The target, a phosphopantetheine attachment site from Streptomyces (possibly a single domain of a larger protein), had this sequence: MEADVRAKVTGILRENFEVDAAALDRDPTLDDLAFDSLTIVELATALEKEFETPVDEEELSAELTVSGLLRLVLEKASTPAAARG

The starting binder, a minibinder of 92 residues, had this one: MSRRRRRFLRRLLRDLERISGEVMEPLGEILRELRGRSEEELERLAEEYIDEVIERSEAIGEFLRRYGITVDQIRRHFRRKARMAIRELLRQ

Structure prediction before any mutation:
């Protein structure tokens, strides 16, 4: 789950948004990557499509780091293990 | 997100896809015709084409005004798409 989500998220960033591997290692914010408001909308849409879950651009603040983005997506993509109720 | 916000974003994305297609289809034809050029030269030509289309297109101008998108934002968007298209073209 986590490794799979990480691979998909970083793949989107590298392949669709031109974020190189060295940049990812620094755990940049979206602002550090120079993502403007239009790019944020596109990113939210790509994530929503890939993970089949709603992703609002308002959740993707300029201060959000790539690690924070991963946590957000993990939370949305996670299916609870057997519920303890 | 509110129902109104969701509808706004859907319209934005559909309009963006439409204008992006309008820009990228003719650009793709130009790039294929000039496949023998270097990647750097193809990027420069694409940037010049994009700047001209942004200046000239009423559809792009309306999109920018309707959604509050700046010229710099849409230029970066199209330039990114162009670089991706050039890399794909040259991979062949």
């Amino acid at each position: 789950m986590e490794a799979d989500v990480r691979a998909k998220v970083t793949g989107i960033l590298r392949e669709n948004f031109e974020v190189d591997a060295a940049a990812l290692d620094r755990d940049p914010t979206l602002d550090d990557l120079a993502f403007d408001s239009l790019t944020i909308v596109e990113l939210a849409t790509a994530l929503e499509k890939e993970f089949e879950t709603p992703v609002d651009e308002e959740e993707l603040s300029a201060e959000l780091t790539v690690s924070g983005l991963l946590r957000l997506v993990l939370e949305k993509a996670s299916t609870p293990a057997a519920a303890r109720g | 997100m509110s129902r109104r916000r969701r509808r706004f974003l859907r319209r934005l994305l559909r309009d963006l896809e439409r204008i992006s297609g309008e820009v990228m289809e003719p650009l793709g034809e130009i790039l294929r015709e000039l496949r023998g050029r270097s990647e750097e030269e193809l990027e420069r030509l694409a940037e010049e084409y994009i700047d001209e289309v942004i200046e000239r297109s009423e559809a792009i101008g309306e999109f920018l005004r309707r959604y509050g998108i700046t010229v710099d934002q849409i230029r970066r968007h199209f330039r990114r798409k162009a670089r991706m298209a050039i890399r794909e073209l040259l991979r062949q």

The site was mostly helical and rich in acidic side chains. The target's Leu38, Val41 and Thr45 offered a small, largely nonpolar surface, with Asp36, Ser37 and Glu42 alongside. Asn16, Phe17 and Glu18 formed another part of the site, and the stretch around Asp56 and Glu57 added more negative charge.

The binder met this surface mainly through helices 1 and 4. On helix 1, Leu9, Leu13 and Leu16 lay along the target's Val41, Glu42 and Thr45, while Arg5 paired with the target's Glu57. On helix 4, Arg76 formed a salt bridge with the target's Asp36, Arg80 with its Glu42, and Arg83 and Arg87 with its Glu18. Every effect on binding described here was a computational judgment, drawn from the score a model gave to a predicted structure, and nothing was measured.

The first variant combined L9I and M84I. In the starting binder, Leu9 on helix 1 rested against the target's Val41, and Met84 on helix 4 against the target's Asn16. The pair was superior by the score and became the baseline, the design on which further edits were made. Ile9 kept the contact with Val41, while Ile84 touched the target's Glu18 as well as Asn16. Isoleucine is branched close to the backbone and is less flexible than methionine, so it may have offered a firmer packing surface. Because the edits arrived together, neither could be given the credit alone.

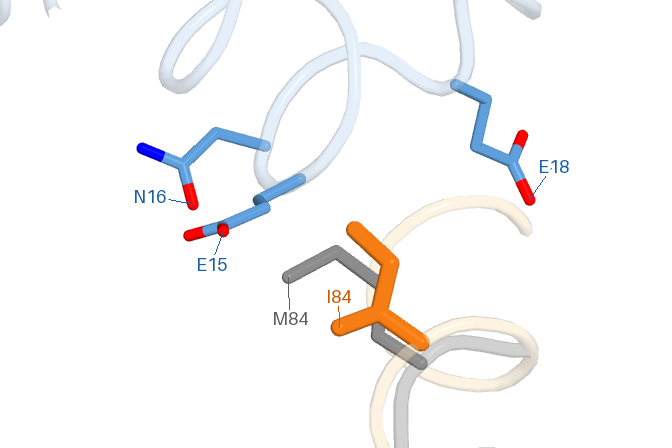
The M84I edit beside the target's Glu15, Asn16 and Glu18, with the old side chain in gray, the new one in orange and target residues in blue. In every panel, a dashed line is a polar contact in that particular model; the description keeps to bonds found in a majority of the models.

Next came I69L, in a binder loop where Ile69 leaned on the target's Leu38. By the score, this variant was about level with the baseline, and Ile69 stayed. Leu69 made the same contact with Leu38. The two side chains have the same size and differ in where they branch, so the result suggested that either shape could cover this nonpolar spot.

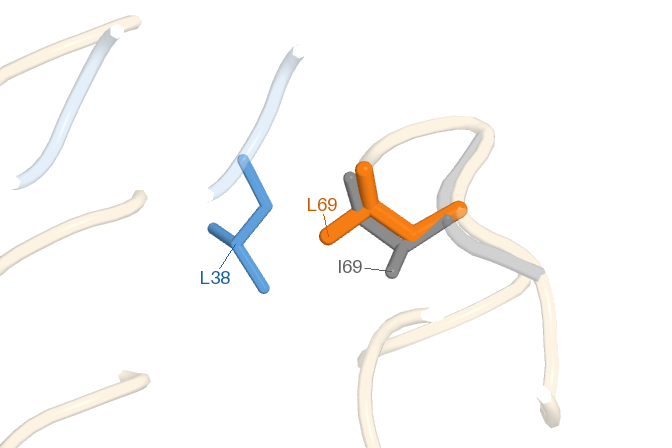
The I69L edit with the target's Leu38.

The edit I9Y put an aromatic ring on binder helix 1, where Ile9 had been in contact with the target's Val41. It proved far inferior by the score and was dropped. Tyr9 still touched Val41, and it also lay against the target's Glu57 and formed a hydrogen bond with it, so the contacts alone did not explain the loss. One possibility was that the large, rigid ring fitted poorly in a space that accommodated leucine or isoleucine. An added hydrogen bond was no guarantee of better predicted binding.

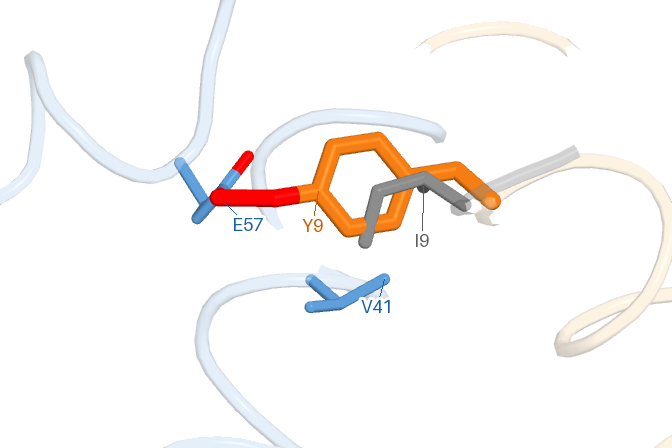
The I9Y edit with the target's Val41 and Glu57.

On helix 4, Q73A shortened a binder glutamine that sat against the target's Asp36 and hydrogen-bonded to its Ser37. The score placed this variant as inferior to the baseline, which kept Gln73. Ala73 only grazed the target's Asp36 and Leu38, and its methyl group could not form the bond to Ser37. In this baseline, the small side chain apparently gave too little contact to make up for what was removed.

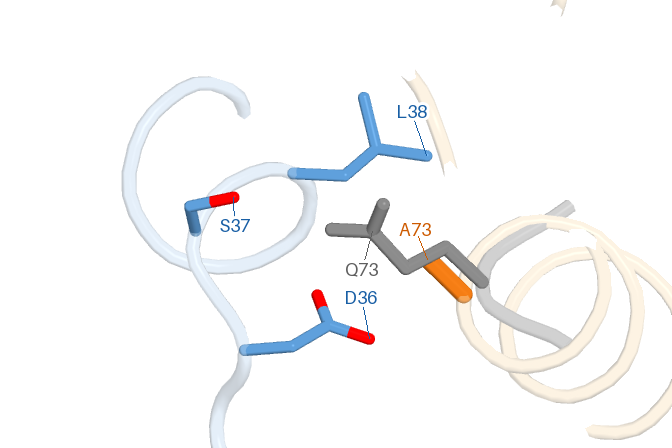
The Q73A edit with the target's Asp36, Ser37 and Leu38.

The edit S20L replaced a small polar residue on binder helix 1 with a larger hydrophobic one. Ser20 had no consistent contact with the target. The variant was inferior by the score and was set aside. Leu20 found no lasting partner either, but contacts changed elsewhere: the binder's His77 now pressed against the target's Glu42, while the binder's Leu16 lost touch with Glu42 and its Ile84 with the target's Glu18. The added bulk may have shifted how the helices sat on the site, which would let a residue outside the interface affect it indirectly.

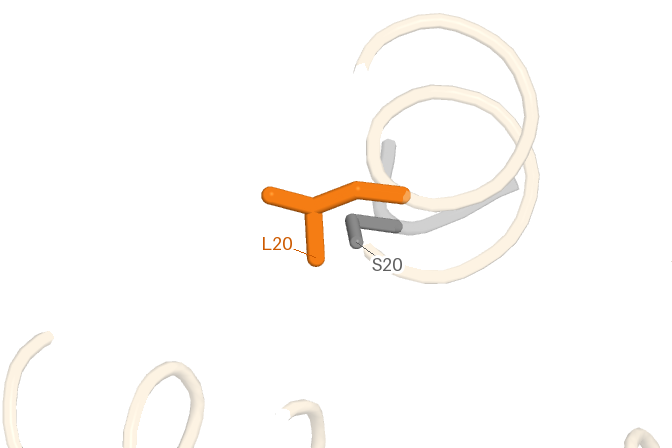
The S20L edit, with no target residue near enough to be drawn.

With R80Q, a positive charge was removed from helix 4. The binder's Arg80 had stretched across the target's Phe17 and Glu18 and formed a salt bridge with its Glu42. This variant came out inferior by the score, so the arginine remained. Gln80 still lay against Phe17 and Glu18, and it hydrogen-bonded to Glu18 and to the backbone of Phe17. However, the salt bridge was gone, as was the contact between the binder's Ile69 and the target's Leu38. Neutral hydrogen bonds seemed an incomplete substitute for a charge pair on so acidic a surface.

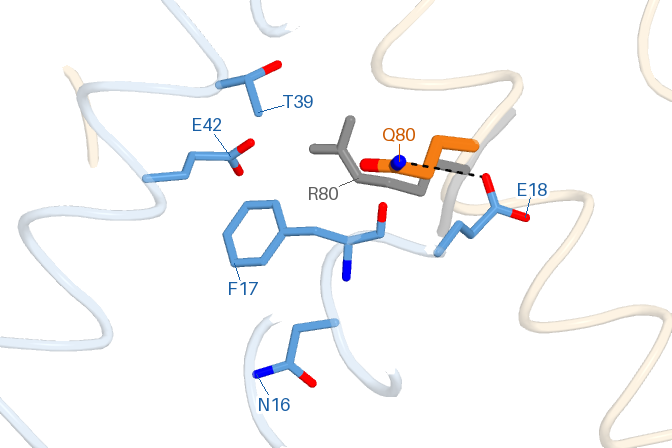
The R80Q edit with the target's Asn16, Phe17, Glu18, Thr39 and Glu42.

Back on helix 1, L13M changed a binder leucine that covered the target's Val41 and Thr45. By the score the variant was superior, and it became the baseline, now carrying L9I, L13M and M84I. Met13 retained the contacts with Val41 and Thr45 and also reached the target's Glu42. Methionine is unbranched and longer than leucine, which probably let it follow the surface of the target helix while keeping the patch nonpolar. As this edit was made alone, the gain could be assigned to it.

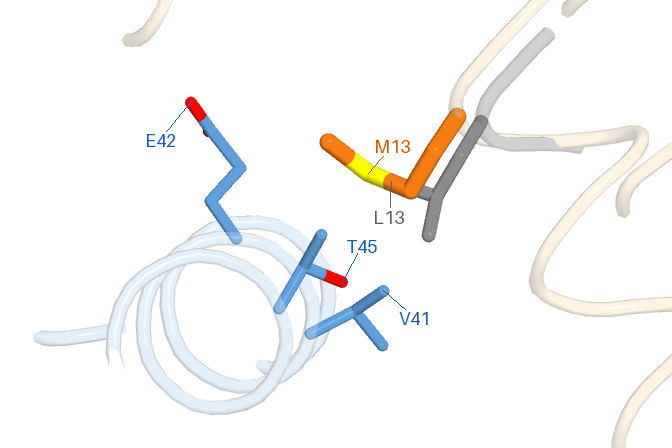
The L13M edit with the target's Val41, Glu42 and Thr45.

The following variant, R80K, exchanged one basic residue for another. In the new baseline, the binder's Arg80 lay against the target's Phe17 and Glu18, paired with Glu42 and also hydrogen-bonded to the backbone of Asn16. The score was essentially unchanged, and the baseline kept Arg80. Lys80 preserved the Glu42 salt bridge and the Glu18 contact but gave up Asn16 and Phe17, and the binder's Gln73 no longer rested on the target's Asp36. Set beside the glutamine result, this suggested that a positive charge reaching Glu42 mattered more than the other contacts at this position.

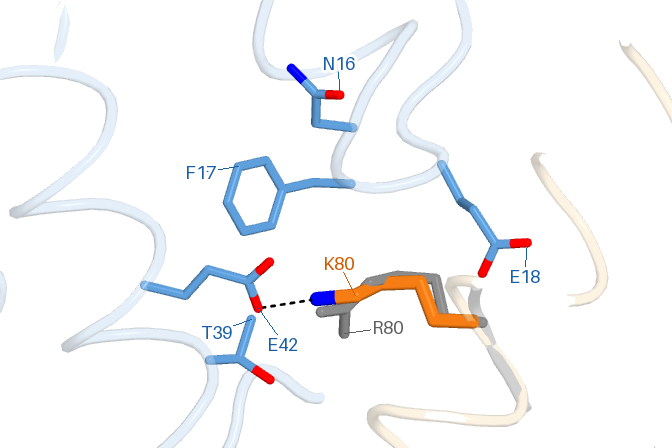
The R80K edit with the target's Asn16, Phe17, Glu18, Thr39 and Glu42.

At the same binder position, R80N put a short, neutral amide in place of the arginine that spanned the target's Asn16, Phe17, Glu18 and Glu42. The result was far inferior by the score, and the edit was discarded. Asn80 made only glancing contact with Phe17 and Glu18 and had no salt bridge. Lysine had kept both charge and reach, and glutamine had kept enough reach to pack. Asparagine had neither, which was the likely reason for the size of the loss.

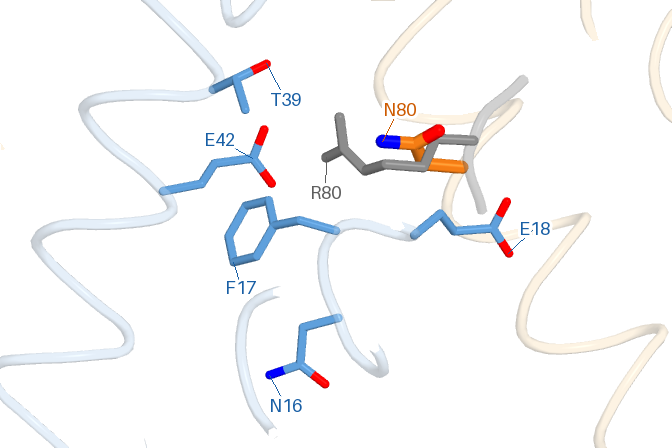
The R80N edit with the target's Asn16, Phe17, Glu18, Thr39 and Glu42.

The edit M1D placed an acid in the loop at the binder's N-terminus, where Met1 only brushed the target's Asp56 in this baseline. It made no appreciable difference to the score and was not carried forward. Asp1 had no persistent contact with the target. An aspartate near Asp56 might have been repelled, but chain ends are often mobile, and this one was probably too loosely engaged for its charge to matter.

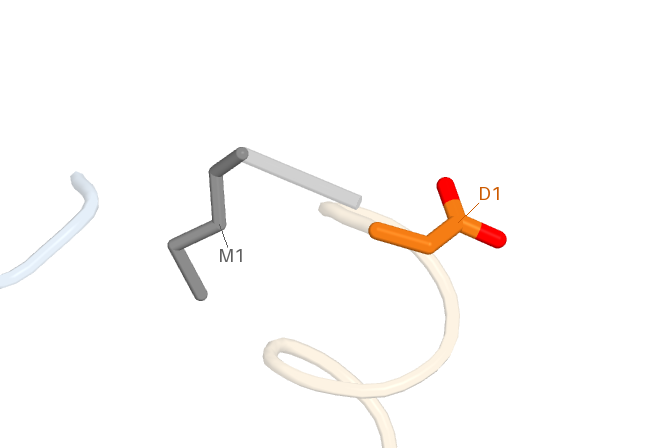
The M1D edit, with the old binder laid onto the new pose and no target residue near enough to be drawn.

Another variant joined R5N on helix 1 with R80A on helix 4. The binder's Arg5 had formed salt bridges with the target's Glu57 and Glu58, while Arg80 had paired with the target's Glu42 and contacted Asn16, Phe17 and Glu18. Together the edits were far inferior by the score, and neither was kept. Asn5 retained a hydrogen bond to Glu58, and Ala80 scarcely reached Glu18. Losing charge pairs in separate parts of the site was a plausible cause. Since shortening residue 80 had already been very costly by itself, the share due to R5N remained unknown.

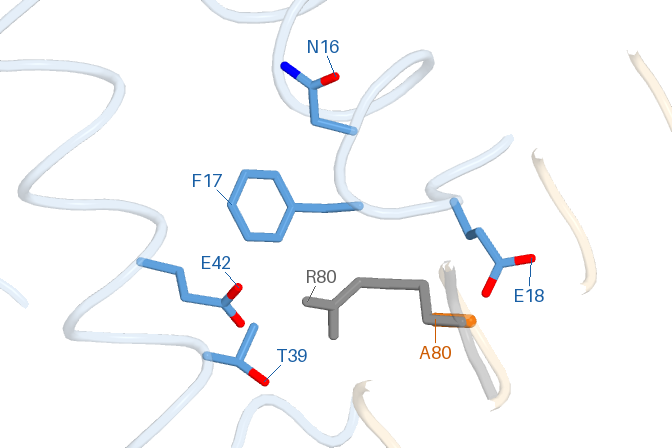
The R80A edit with the target's Asn16, Phe17, Glu18, Thr39 and Glu42.

The edits H77K and R80H changed neighbors about a turn apart on binder helix 4. Both old residues engaged the target's Glu42, His77 through a hydrogen bond and Arg80 through its salt bridge. By the score, this combination was far inferior, leaving the baseline as it was. Lys77 formed its own salt bridge with Glu42, lay against the target's Leu38 and hydrogen-bonded to its Thr39, while His80 touched and hydrogen-bonded to the target's Glu18. Elsewhere, the binder's Arg6 lost a salt bridge with the target's Asp56, and the binder's Met13 and Arg83 lost their packing against Val41 and Glu18, respectively. Histidine is shorter than arginine and mostly uncharged at neutral pH, and a charge at position 77 apparently could not stand in for one at 80, although the edits were not tested separately.

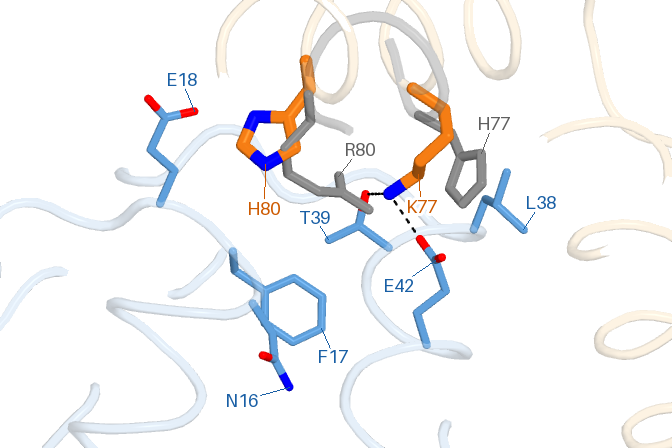
The R80H and H77K edits with the target's Asn16, Phe17, Glu18, Leu38, Thr39 and Glu42.

Also on helix 4, Q73L was paired with R80E. The binder's Gln73 had touched the target's Asp36 and Leu38 and bonded to Ser37, and Arg80 had linked the target's Glu42 with the stretch from Asn16 to Glu18. The variant was rejected as far inferior by the score. Leu73 kept the packing without the hydrogen bond, while Glu80 left the arginine's partners and merely skimmed the target's Ala34. The binder's Ile9, Ile69 and Arg76 lost their respective contacts with Val41, Leu38 and Asp36, as its Leu16 picked up Leu38 and its His77 picked up Asp36. Repulsion between Glu80 and the target's glutamates may have displaced the binder, though a contribution from Leu73 could not be excluded.

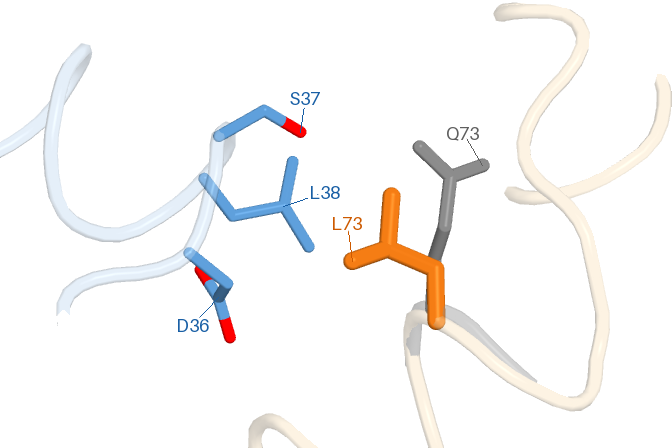
The Q73L edit with the target's Asp36, Ser37 and Leu38, shown with the old binder laid onto the new pose.

Glutamine went into both contacting helices with M13Q and R83Q. The binder's Met13 had covered the target's Val41, Glu42 and Thr45, and Arg83 had lain against the target's Glu18 in a salt bridge. This pair was far inferior to the baseline by the score and was not retained. Gln13 touched Val41 and hydrogen-bonded to Thr45 but no longer reached Glu42, and Gln83 hardly met Glu18. The binder's Leu16 also moved from the target's Glu42 to its Leu38. A polar amide on the nonpolar patch, the missing charge pair, or both could have been responsible.

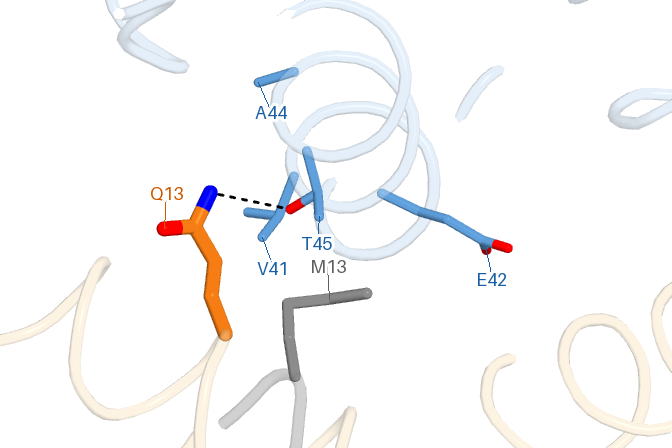
The M13Q edit with the target's Val41, Glu42, Ala44 and Thr45.

The edit Q73A was then made again, this time on the baseline containing Met13. Here the binder's Gln73 contacted the target's Asp36 and Leu38 and hydrogen-bonded to Ser37. The variant was roughly equal to the baseline by the score, and glutamine stayed. Ala73 now sat properly against Leu38, although the binder's Arg6 lost its salt bridge with the target's Asp56. That firmer contact with Leu38 may have offset the missing hydrogen bond, where the earlier alanine had only grazed it. The comparison suggested that an edit's effect could depend on the baseline that received it.

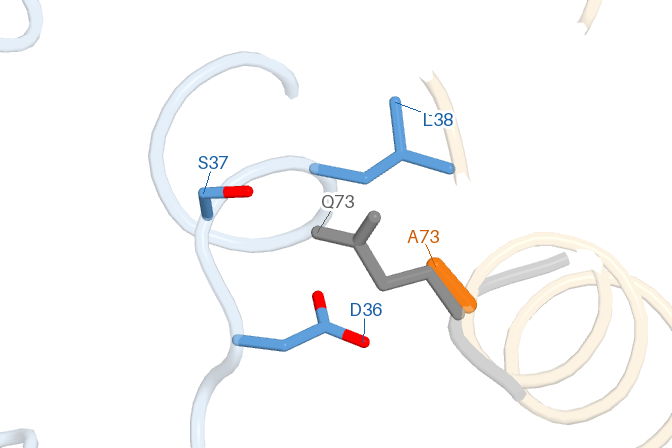
The Q73A edit with Asp36, Ser37 and Leu38 of the target.

With I84K, a positive charge was added to binder helix 4, where Ile84 rested on the target's Asn16 and Glu18. The score showed no clear change, and the baseline retained isoleucine. Lys84 hydrogen-bonded to Asn16 but formed no salt bridge, and the binder's His77 gained packing against the target's Glu42. A polar contact seemed to have replaced nonpolar ones at about equal value, with no evident benefit from a charge that lacked an acidic partner.

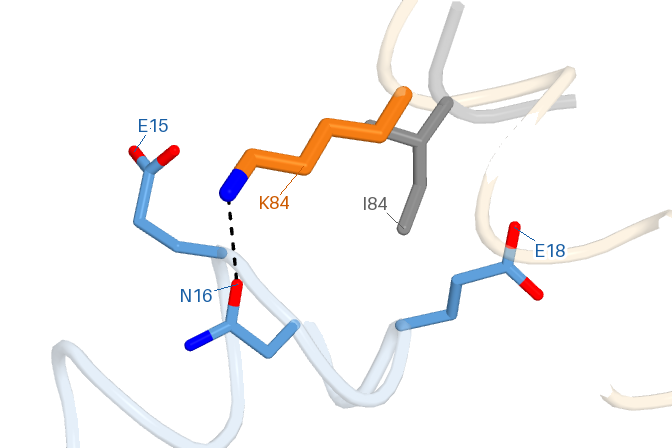
The I84K edit with the target's Glu15, Asn16 and Glu18.

The edit L16R added a positive charge to binder helix 1, where Leu16 lay against the target's Glu42. By the score it was far inferior, and Leu16 was kept. Arg16 maintained the contact and formed a salt bridge with Glu42, while the binder's Arg6 lost its bridge with the target's Asp56. These changes did not readily explain so large a drop. Glu42 was already engaged by the binder's His77 and Arg80, so another bulky, charged group may have crowded the area or cost more to strip of water than its salt bridge returned.

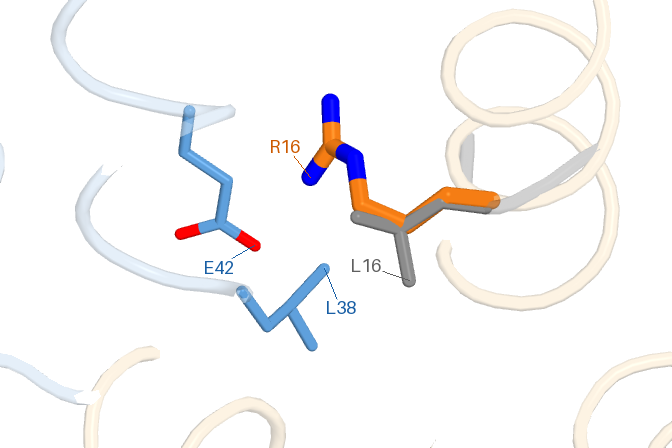
The L16R edit with the target's Leu38 and Glu42.

The best design overall was the baseline carrying L9I, L13M and M84I. It was far superior to the starting binder by the score, and its interface was predicted with confidence. Its sequence was: MSRRRRRFIRRLMRDLERISGEVMEPLGEILRELRGRSEEELERLAEEYIDEVIERSEAIGEFLRRYGITVDQIRRHFRRKARIAIRELLRQ

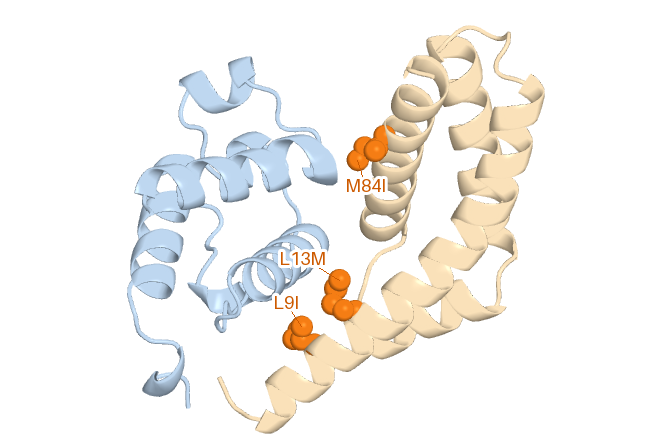
The whole final complex, with the target in pale blue, the binder in pale orange and the side chains that differ from the start as orange spheres.

Against this target, the predictions favored a nonpolar strip supported by long, positively charged side chains. On binder helix 1, that meant a compact aliphatic residue at position 9 against the target's Val41, methionine at 13 across Val41, Glu42 and Thr45, and leucine at 16. On helix 4, the clearest preference was for arginine or lysine at position 80, reaching the target's Glu42 alongside the binder's His77. The best design also paired its Arg5 and Arg6 with the target's acids from Asp56 to Glu58, its Arg76 with Asp36, and its Arg83 and Arg87 with Glu18, although none of these arginines was edited alone.

The predictions left more freedom at binder position 1, at 69 (isoleucine or leucine) and at 84 (isoleucine or lysine), while glutamine was the safer choice at 73. They disfavored a short, neutral or acidic residue at 80, tyrosine at 9, arginine at 16, leucine at 20, and glutamines at 13 and 83 together. Although the site was acidic, predicted binding was best served by keeping the existing charge pairs in place and refining the nonpolar fit beside them.